Student: What surface does this minibinder cover on its target, an ACT domain-containing protein from Anaeroplasma?

Target: MIVNQLAIYTQNDKGNVYNILKILGDKKINIVSLNLADTEDFGILRLITEDNKAAQKALTDEGYMTTLTDLLSIMVKNEPGDLEKILKKLADAKVNIEYIYSYSKDGYTYILIKTDDLEATRKILE

Starting binder: SSEFSFNPEGLEKKVRSFKGDEKKVEGFKKTYKEFFEEQKDEMSEEEIEEFEREFKKAAKEAEEDIERRKRQ

Here is the predicted structure of the unmutated complex.
């Protein structure tokens, strides 16, 4: 239930996300999930890839600043109320969710959650 | 916990790719500032000094390239 995320700090310039994806594509690194958090001044492109270490090296060699960060990954059947039950447990425990996103693969939905303390959060959800 | 990474030679390469575009240089500086502010608590004193040194070096090169191209 722990996945590793690659985050890339990127400029708000036109075409910057394309450039990042082109670098990864040229290295034949498959992207599993993508999320862009954008502000007026910069963006953070959050990726799950099949080889985060290779992706990180390829991007830092081109001058991007990156981080590798662990997230909770929770598989849900994508039925009504499944996500609500999980989020209620976290709310009742007063867990701060820094960000949340998802991807779907093979008929399952995976909820990705960043909190201040992933180990404590994981224990709450057990 | 987070693992951060940057490459000084990559930074210099990226700065040269801006070819004196002031908006790209400004955006680059803002992106670096945000990265540093989010990662500084995970950095050792030596890592902070290296990061600040390498960032200042790249930013200076970018500013000099802007000025050089304005005179041409």
């Amino acid at each position: 239930m722990i996945v590793n995320q690659l985050a890339i700090y990127t400029q708000n310039d036109k075409g910057n996300v394309y450039n990042i994806l082109k670098i990864l594509g040229d290295k034949k690194i498959n992207i599993v999930s993508l999320n862009l958090a954008d502000t007026e001044d910069f963006g953070i492109l959050r990726l799950i890839t099949e080889d985060n270490k290779a992706a990180q090296k390829a991007l830092t060699d081109e001058g991007y600043m990156t981080t590798l960060t662990d997230l909770l990954s929770i598989m849900v059947k994508n039925e009504p109320g499944d996500l609500e039950k999980i989020l209620k447990k976290l709310a009742d425990a007063k867990v701060n969710i820094e960000y949340i996103y998802s991807y779907s693969k093979d008929g399952y939905t995976y909820i990705l959650i960043k909190t201040d303390d992933l180990e404590a959060t994981r224990k709450i959800l057990e | 916990s987070s693992e951060f990474s940057f490459n000084p030679e990559g930074l210099e390469k990226k700065v040269r790719s801006f070819k004196g575009d002031e908006k790209k240089v400004e955006g680059f500086k803002k992106t670096y500032k945000e990265f540093f502010e989010e990662q500084k608590d995970e950095m050792s004193e030596e890592e902070i000094e290296e990061f600040e040194r390498e960032f200042k070096k790249a930013a200076k090169e970018a500013e000099e390239d802007i000025e050089r191209r304005k005179r041409q």

Tutor: It covers strands carrying target Y9 and M65 to L68, a helix bearing K53 to E62, and nearby loops. Every structure and outcome here comes from prediction, not experiment.

Student: Take a binder mutant with S to R at position 2, G to Q at 10 and K to Y at 14.

Tutor: It comes out far behind the start in the prediction, with no reliable placement. Binder G10 originally lies beside target T60 to G63, so a side chain there may crowd the interface, but no swap is isolated.

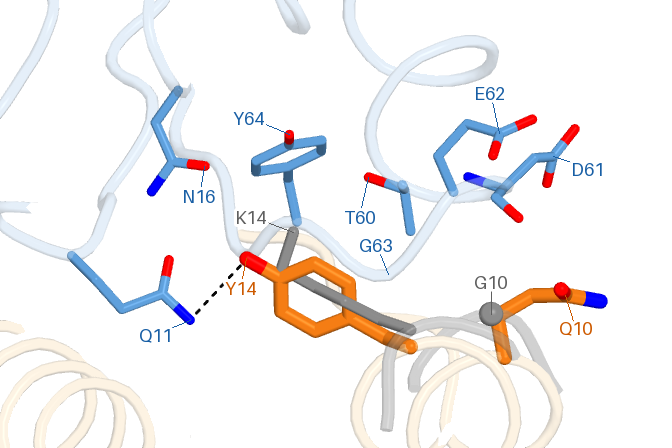
Binder K to Y at 14 and G to Q at 10 near target T60 to Y64, with old side chains gray, new ones orange and target residues blue. The close-ups each come from a single predicted structure, whose polar contacts are dashed; the text follows the consensus of the predictions, so the two can differ.

Student: What about K to S at position 13, K to I at 14 and F to I at 35?

Tutor: This is a much poorer predicted binder, with an uncertain position. Serine cannot keep binder K13's salt bridge to target E62, and isoleucine lacks the ring that rests on target Y9, M65 and T66. Either could matter.

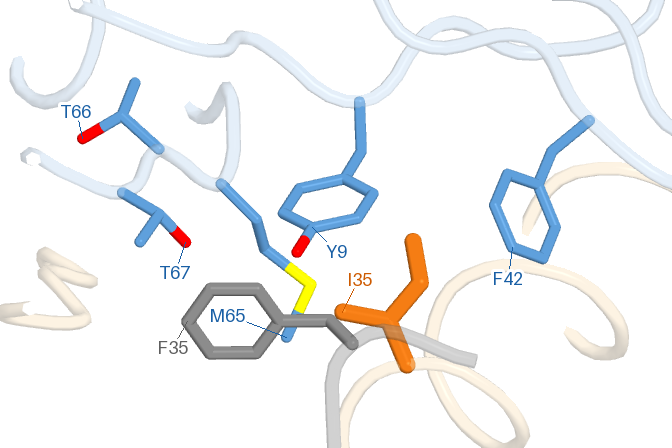
F to I at 35 beside target Y9, M65 and T66.

Student: And F to N at position 18, F to S at 28 and F to K at 51?

Tutor: They are predicted to impair binding severely, leaving no dependable docking. Binder F51 lay against target M65, while the other two only grazed target Q11. Replacing these hydrophobic rings with polar groups may also undermine the binder's core.

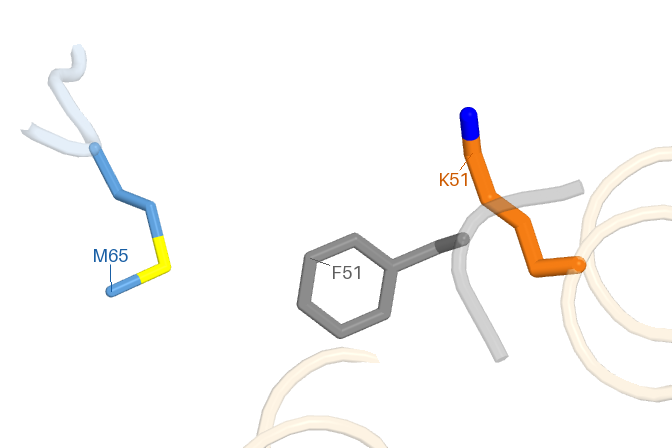
F to K at 51 near target M65, with the mutant laid onto the earlier pose.

Student: S to N at position 2, with E to K at 3?

Tutor: The pair is predicted to be harmless, so the starting design stays. The hydrogen bond to target T69 and salt bridge to target K53 disappear, suggesting neither is essential. Binder K3 keeps the backbone pairing with target L68.

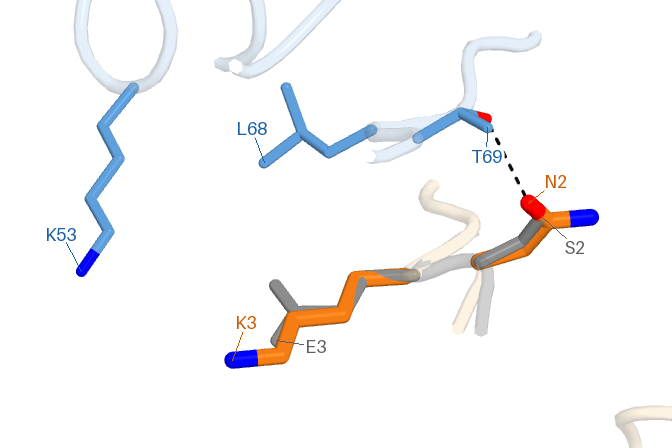
E to K at 3 and S to N at 2 near target K53, L68 and T69.

Student: K to A at position 14, Y to H at 32 and E to A at 38?

Tutor: That mutant comes out behind in the prediction. Binder A14 only brushes target E62 and G63, where lysine lay against G63 and Y64. A38 still touches target Y9 but loses its hydrogen bond. The shortened side chains may be responsible.

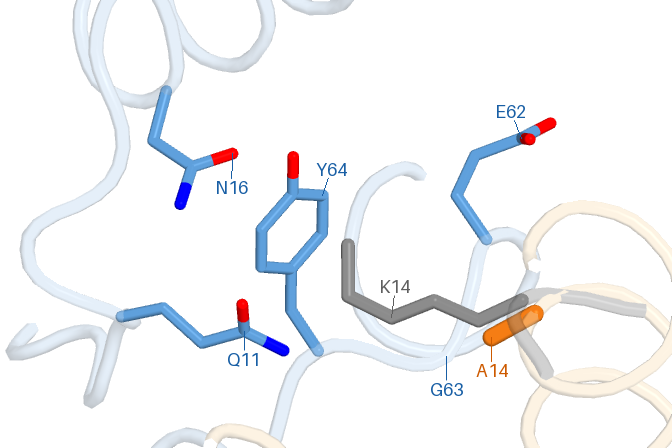
K to A at 14 beside target E62, G63 and Y64.

Student: How do S to W at position 2 and E to M at 34 fare?

Tutor: Predicted binding hardly changes. Binder W2 trades the hydrogen bond to target T69 for contact with T67, while M34 keeps target F42 but loses Y9. The added hydrophobic bulk brings no net gain.

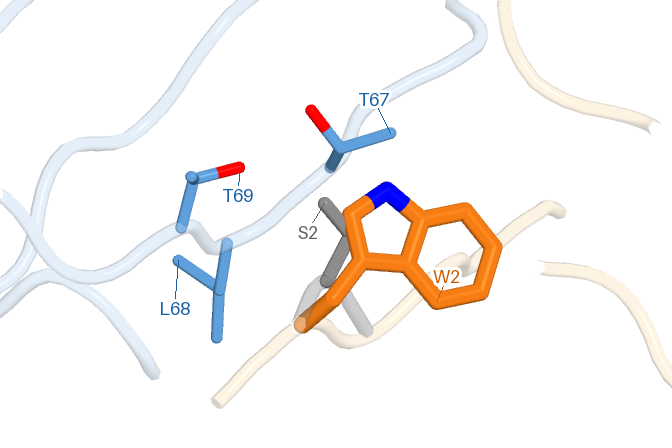
S to W at 2 near target T67, L68 and T69.

Student: S to T at position 5, G to H at 10 and Q to M at 39?

Tutor: Together they are predicted to be very harmful, and the binder finds no clear placement. Originally, S5 paired with target T66's backbone and Q39 touched target T67. Crowding at binder position 10 is again plausible, though unproven.

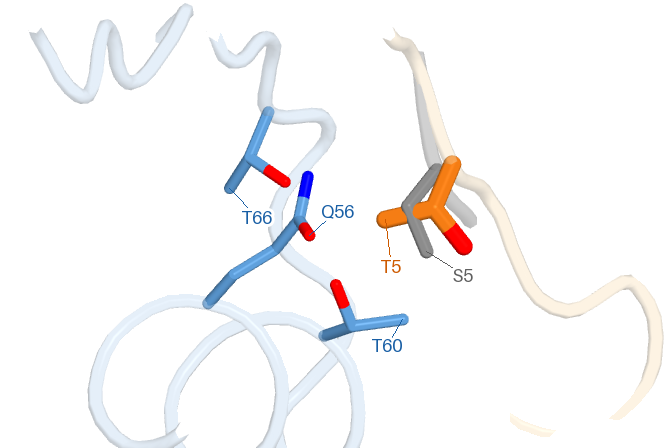
S to T at 5 near target Q56, T60 and T66.

Student: S to R at position 5, plus K to I at 14?

Tutor: This is a poorer predicted binder. Binder R5 still meets target Q56 and T66, and I14 still meets target G63 and Y64, so the contacts do not explain the drop.

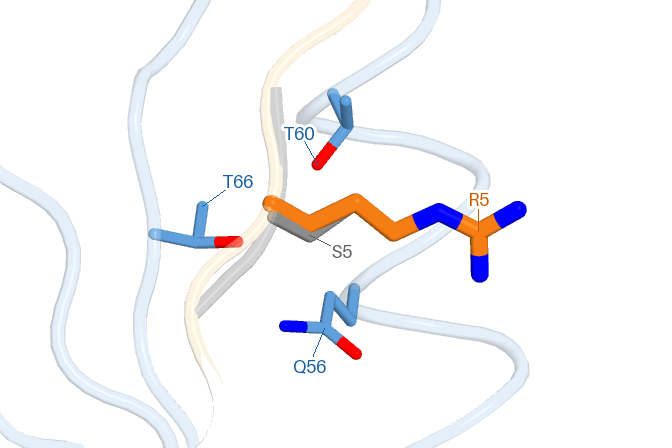
S to R at 5 beside target Q56, T60 and T66.

Student: E to K at position 3, T to V at 31 and Q to N at 39?

Tutor: The mutant comes out ahead in the prediction and becomes the best design so far. Binder V31 keeps target Y9, T10 and M65 and adds Q11. Replacing a hydroxyl with a methyl plausibly suits this largely hydrophobic patch, though credit is shared. K3 loses the salt bridge to target K53, and N39 only grazes target Y9 and T67.

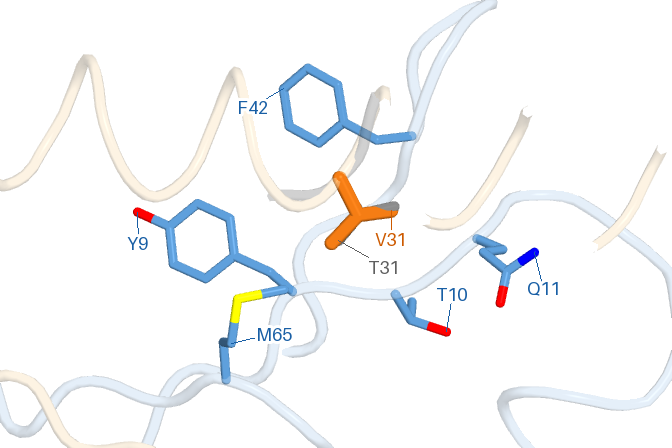
T to V at 31 among target Y9, T10, Q11 and M65.

Student: On that design, S to D at position 2, S to T at 5 and K to Q at 14?

Tutor: These are predicted to improve binding, and all carry forward. Binder D2 gains a backbone hydrogen bond with target K53. T5 gives up backbone pairing with target T66 but hydrogen-bonds to Q56 and touches T60. Q14 trades contact with target Y64 for a hydrogen bond to E62's backbone. The new polar links may help collectively.

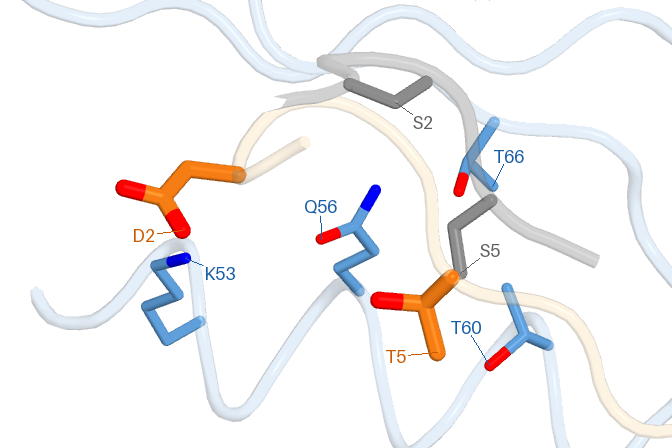
S to T at 5 and S to D at 2 near target K53, Q56 and T60.

Student: V to L at position 25 and E to K at 38?

Tutor: This is a better predicted binder, and it becomes the best design so far. Binder K38 loses the hydrogen bond to target Y9 but lies against both Y9 and F42, as lysine's long hydrocarbon stem allows. Elsewhere, K3 gains a salt bridge to target D70, while T5 loses its hydrogen bond to Q56. L25 makes no lasting target contact but could contribute indirectly.

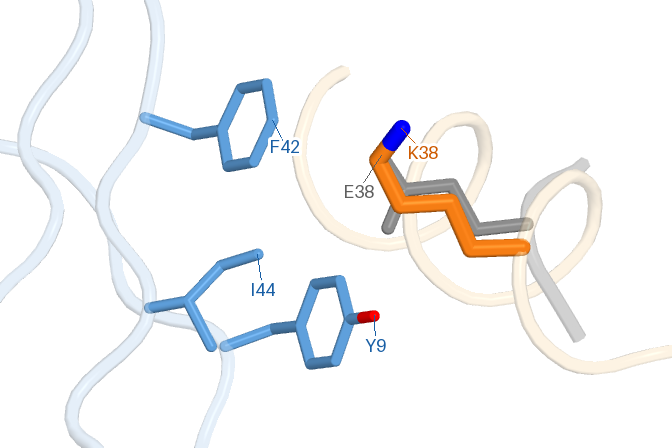
E to K at 38 beside target Y9 and F42.

Student: N to S at position 7 and Y to H at 32?

Tutor: The prediction is about level, so neither is kept. Binder S7 loses asparagine's hydrogen bond to target D61, apparently at little cost, and H32 touches target M65 as tyrosine does.

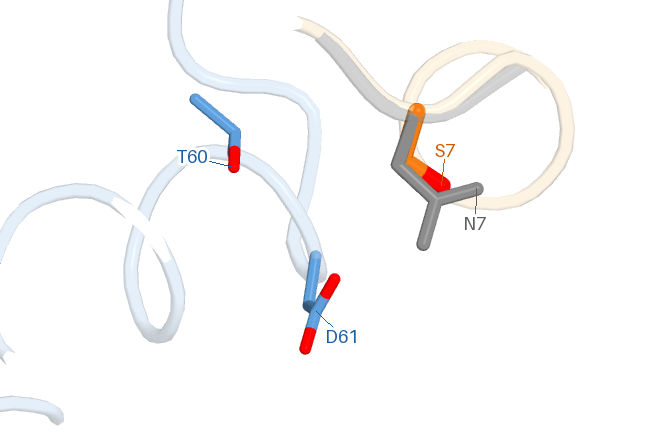
N to S at 7 near target T60 and D61.

Student: E to L at position 12 and E to A at 34?

Tutor: They are predicted to be harmful. Binder position 12 has no stable target contact either way, and A34 still touches target F42. Binder D2 and K3 lose backbone hydrogen bonds to target K53, Q56 and T67, which may matter, though the connection is unclear.

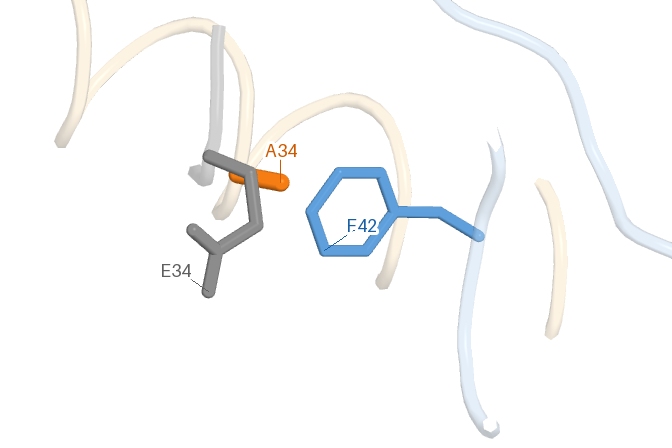
E to A at 34 beside target F42.

Student: T to R at position 5, G to E at 10 and G to A at 27?

Tutor: This mutant falls far behind in the prediction. Contacts appear between binder R5 and target T60 and T66, and between A27 and target Q11. But E10 presses against acidic target D61 and E62, suggesting repulsion or crowding, and the binder's links to target K53 and D70 and hydrogen bond to D61 vanish.

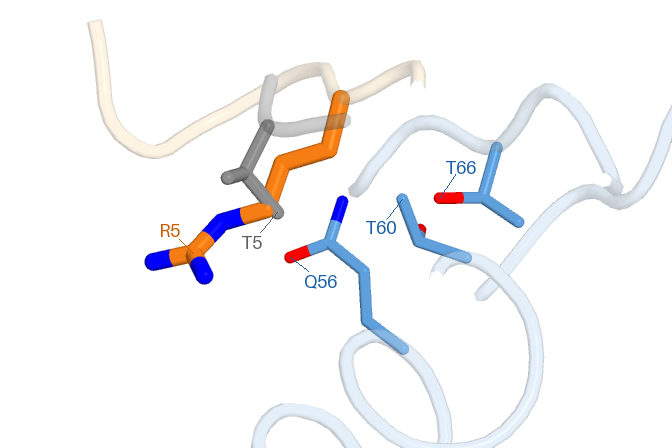
T to R at 5 near target Q56, T60 and T66.

Student: Y to H at position 32, D to E at 41 and D to E at 65?

Tutor: Their predicted effect is neutral, and the best design so far stands. Binder H32 keeps target M65, while the other swaps preserve charge at positions without lasting target contact.

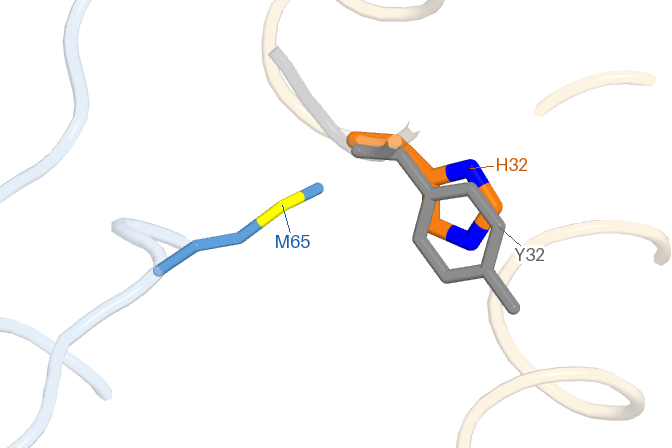
Y to H at 32 beside target M65.

Student: And Y to H at position 32 with K to R at 70?

Tutor: Predicted binding is essentially unchanged, so neither is adopted. Binder position 70 stays positive and out of steady contact, and either ring at 32 seems to suit target M65.

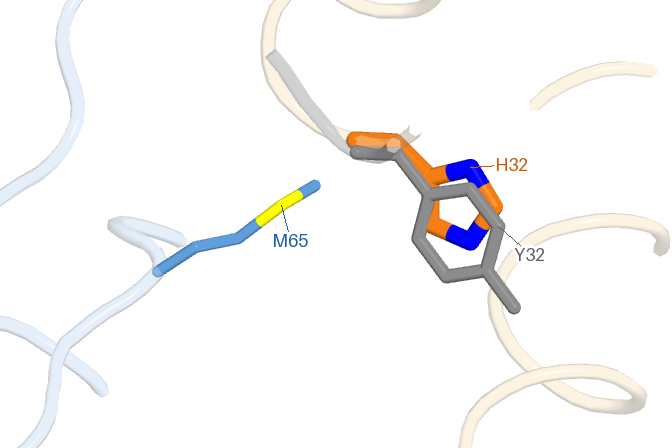
Y to H at 32 next to target M65.

Student: Which design is best overall?

Tutor: The one that gains L25 and K38, also carrying D2, K3, T5, Q14, V31 and N39. It is a far better predicted binder than the start, with a confidently modelled interface.

Final binder: SDKFTFNPEGLEKQVRSFKGDEKKLEGFKKVYKEFFEKNKDEMSEEEIEEFEREFKKAAKEAEEDIERRKRQ

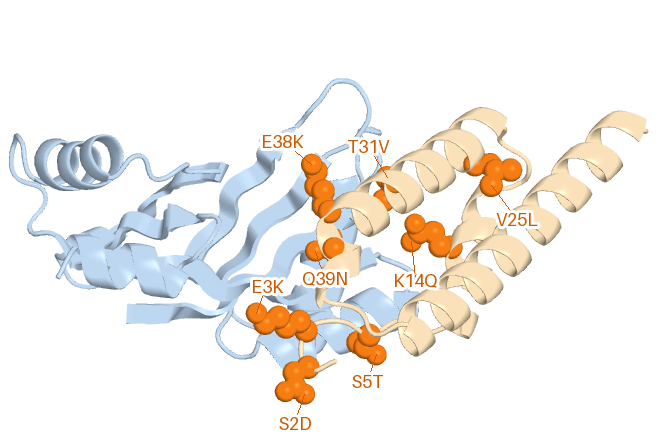
The final complex, with the target pale blue, the binder pale orange and side chains that differ from the start as orange spheres.

Student: What does this target want from a binder?

Tutor: The predictions favor hydrophobic cover for target Y9, F42 and M65: valine at binder position 31, phenylalanines at 28, 35, 51 and 55, a ring at 32 and lysine's long stem at 38. Around that, they favor backbone pairing from binder K3 to target L68, salt bridges from binder K3, K13 and K30 to target D70, E62 and D41, and modest polar side chains at 5, 14 and 39.

They argue against replacing binder G10, putting arginine at 5 or making the phenylalanines polar. Those swaps always come with others, so each warning is an inference.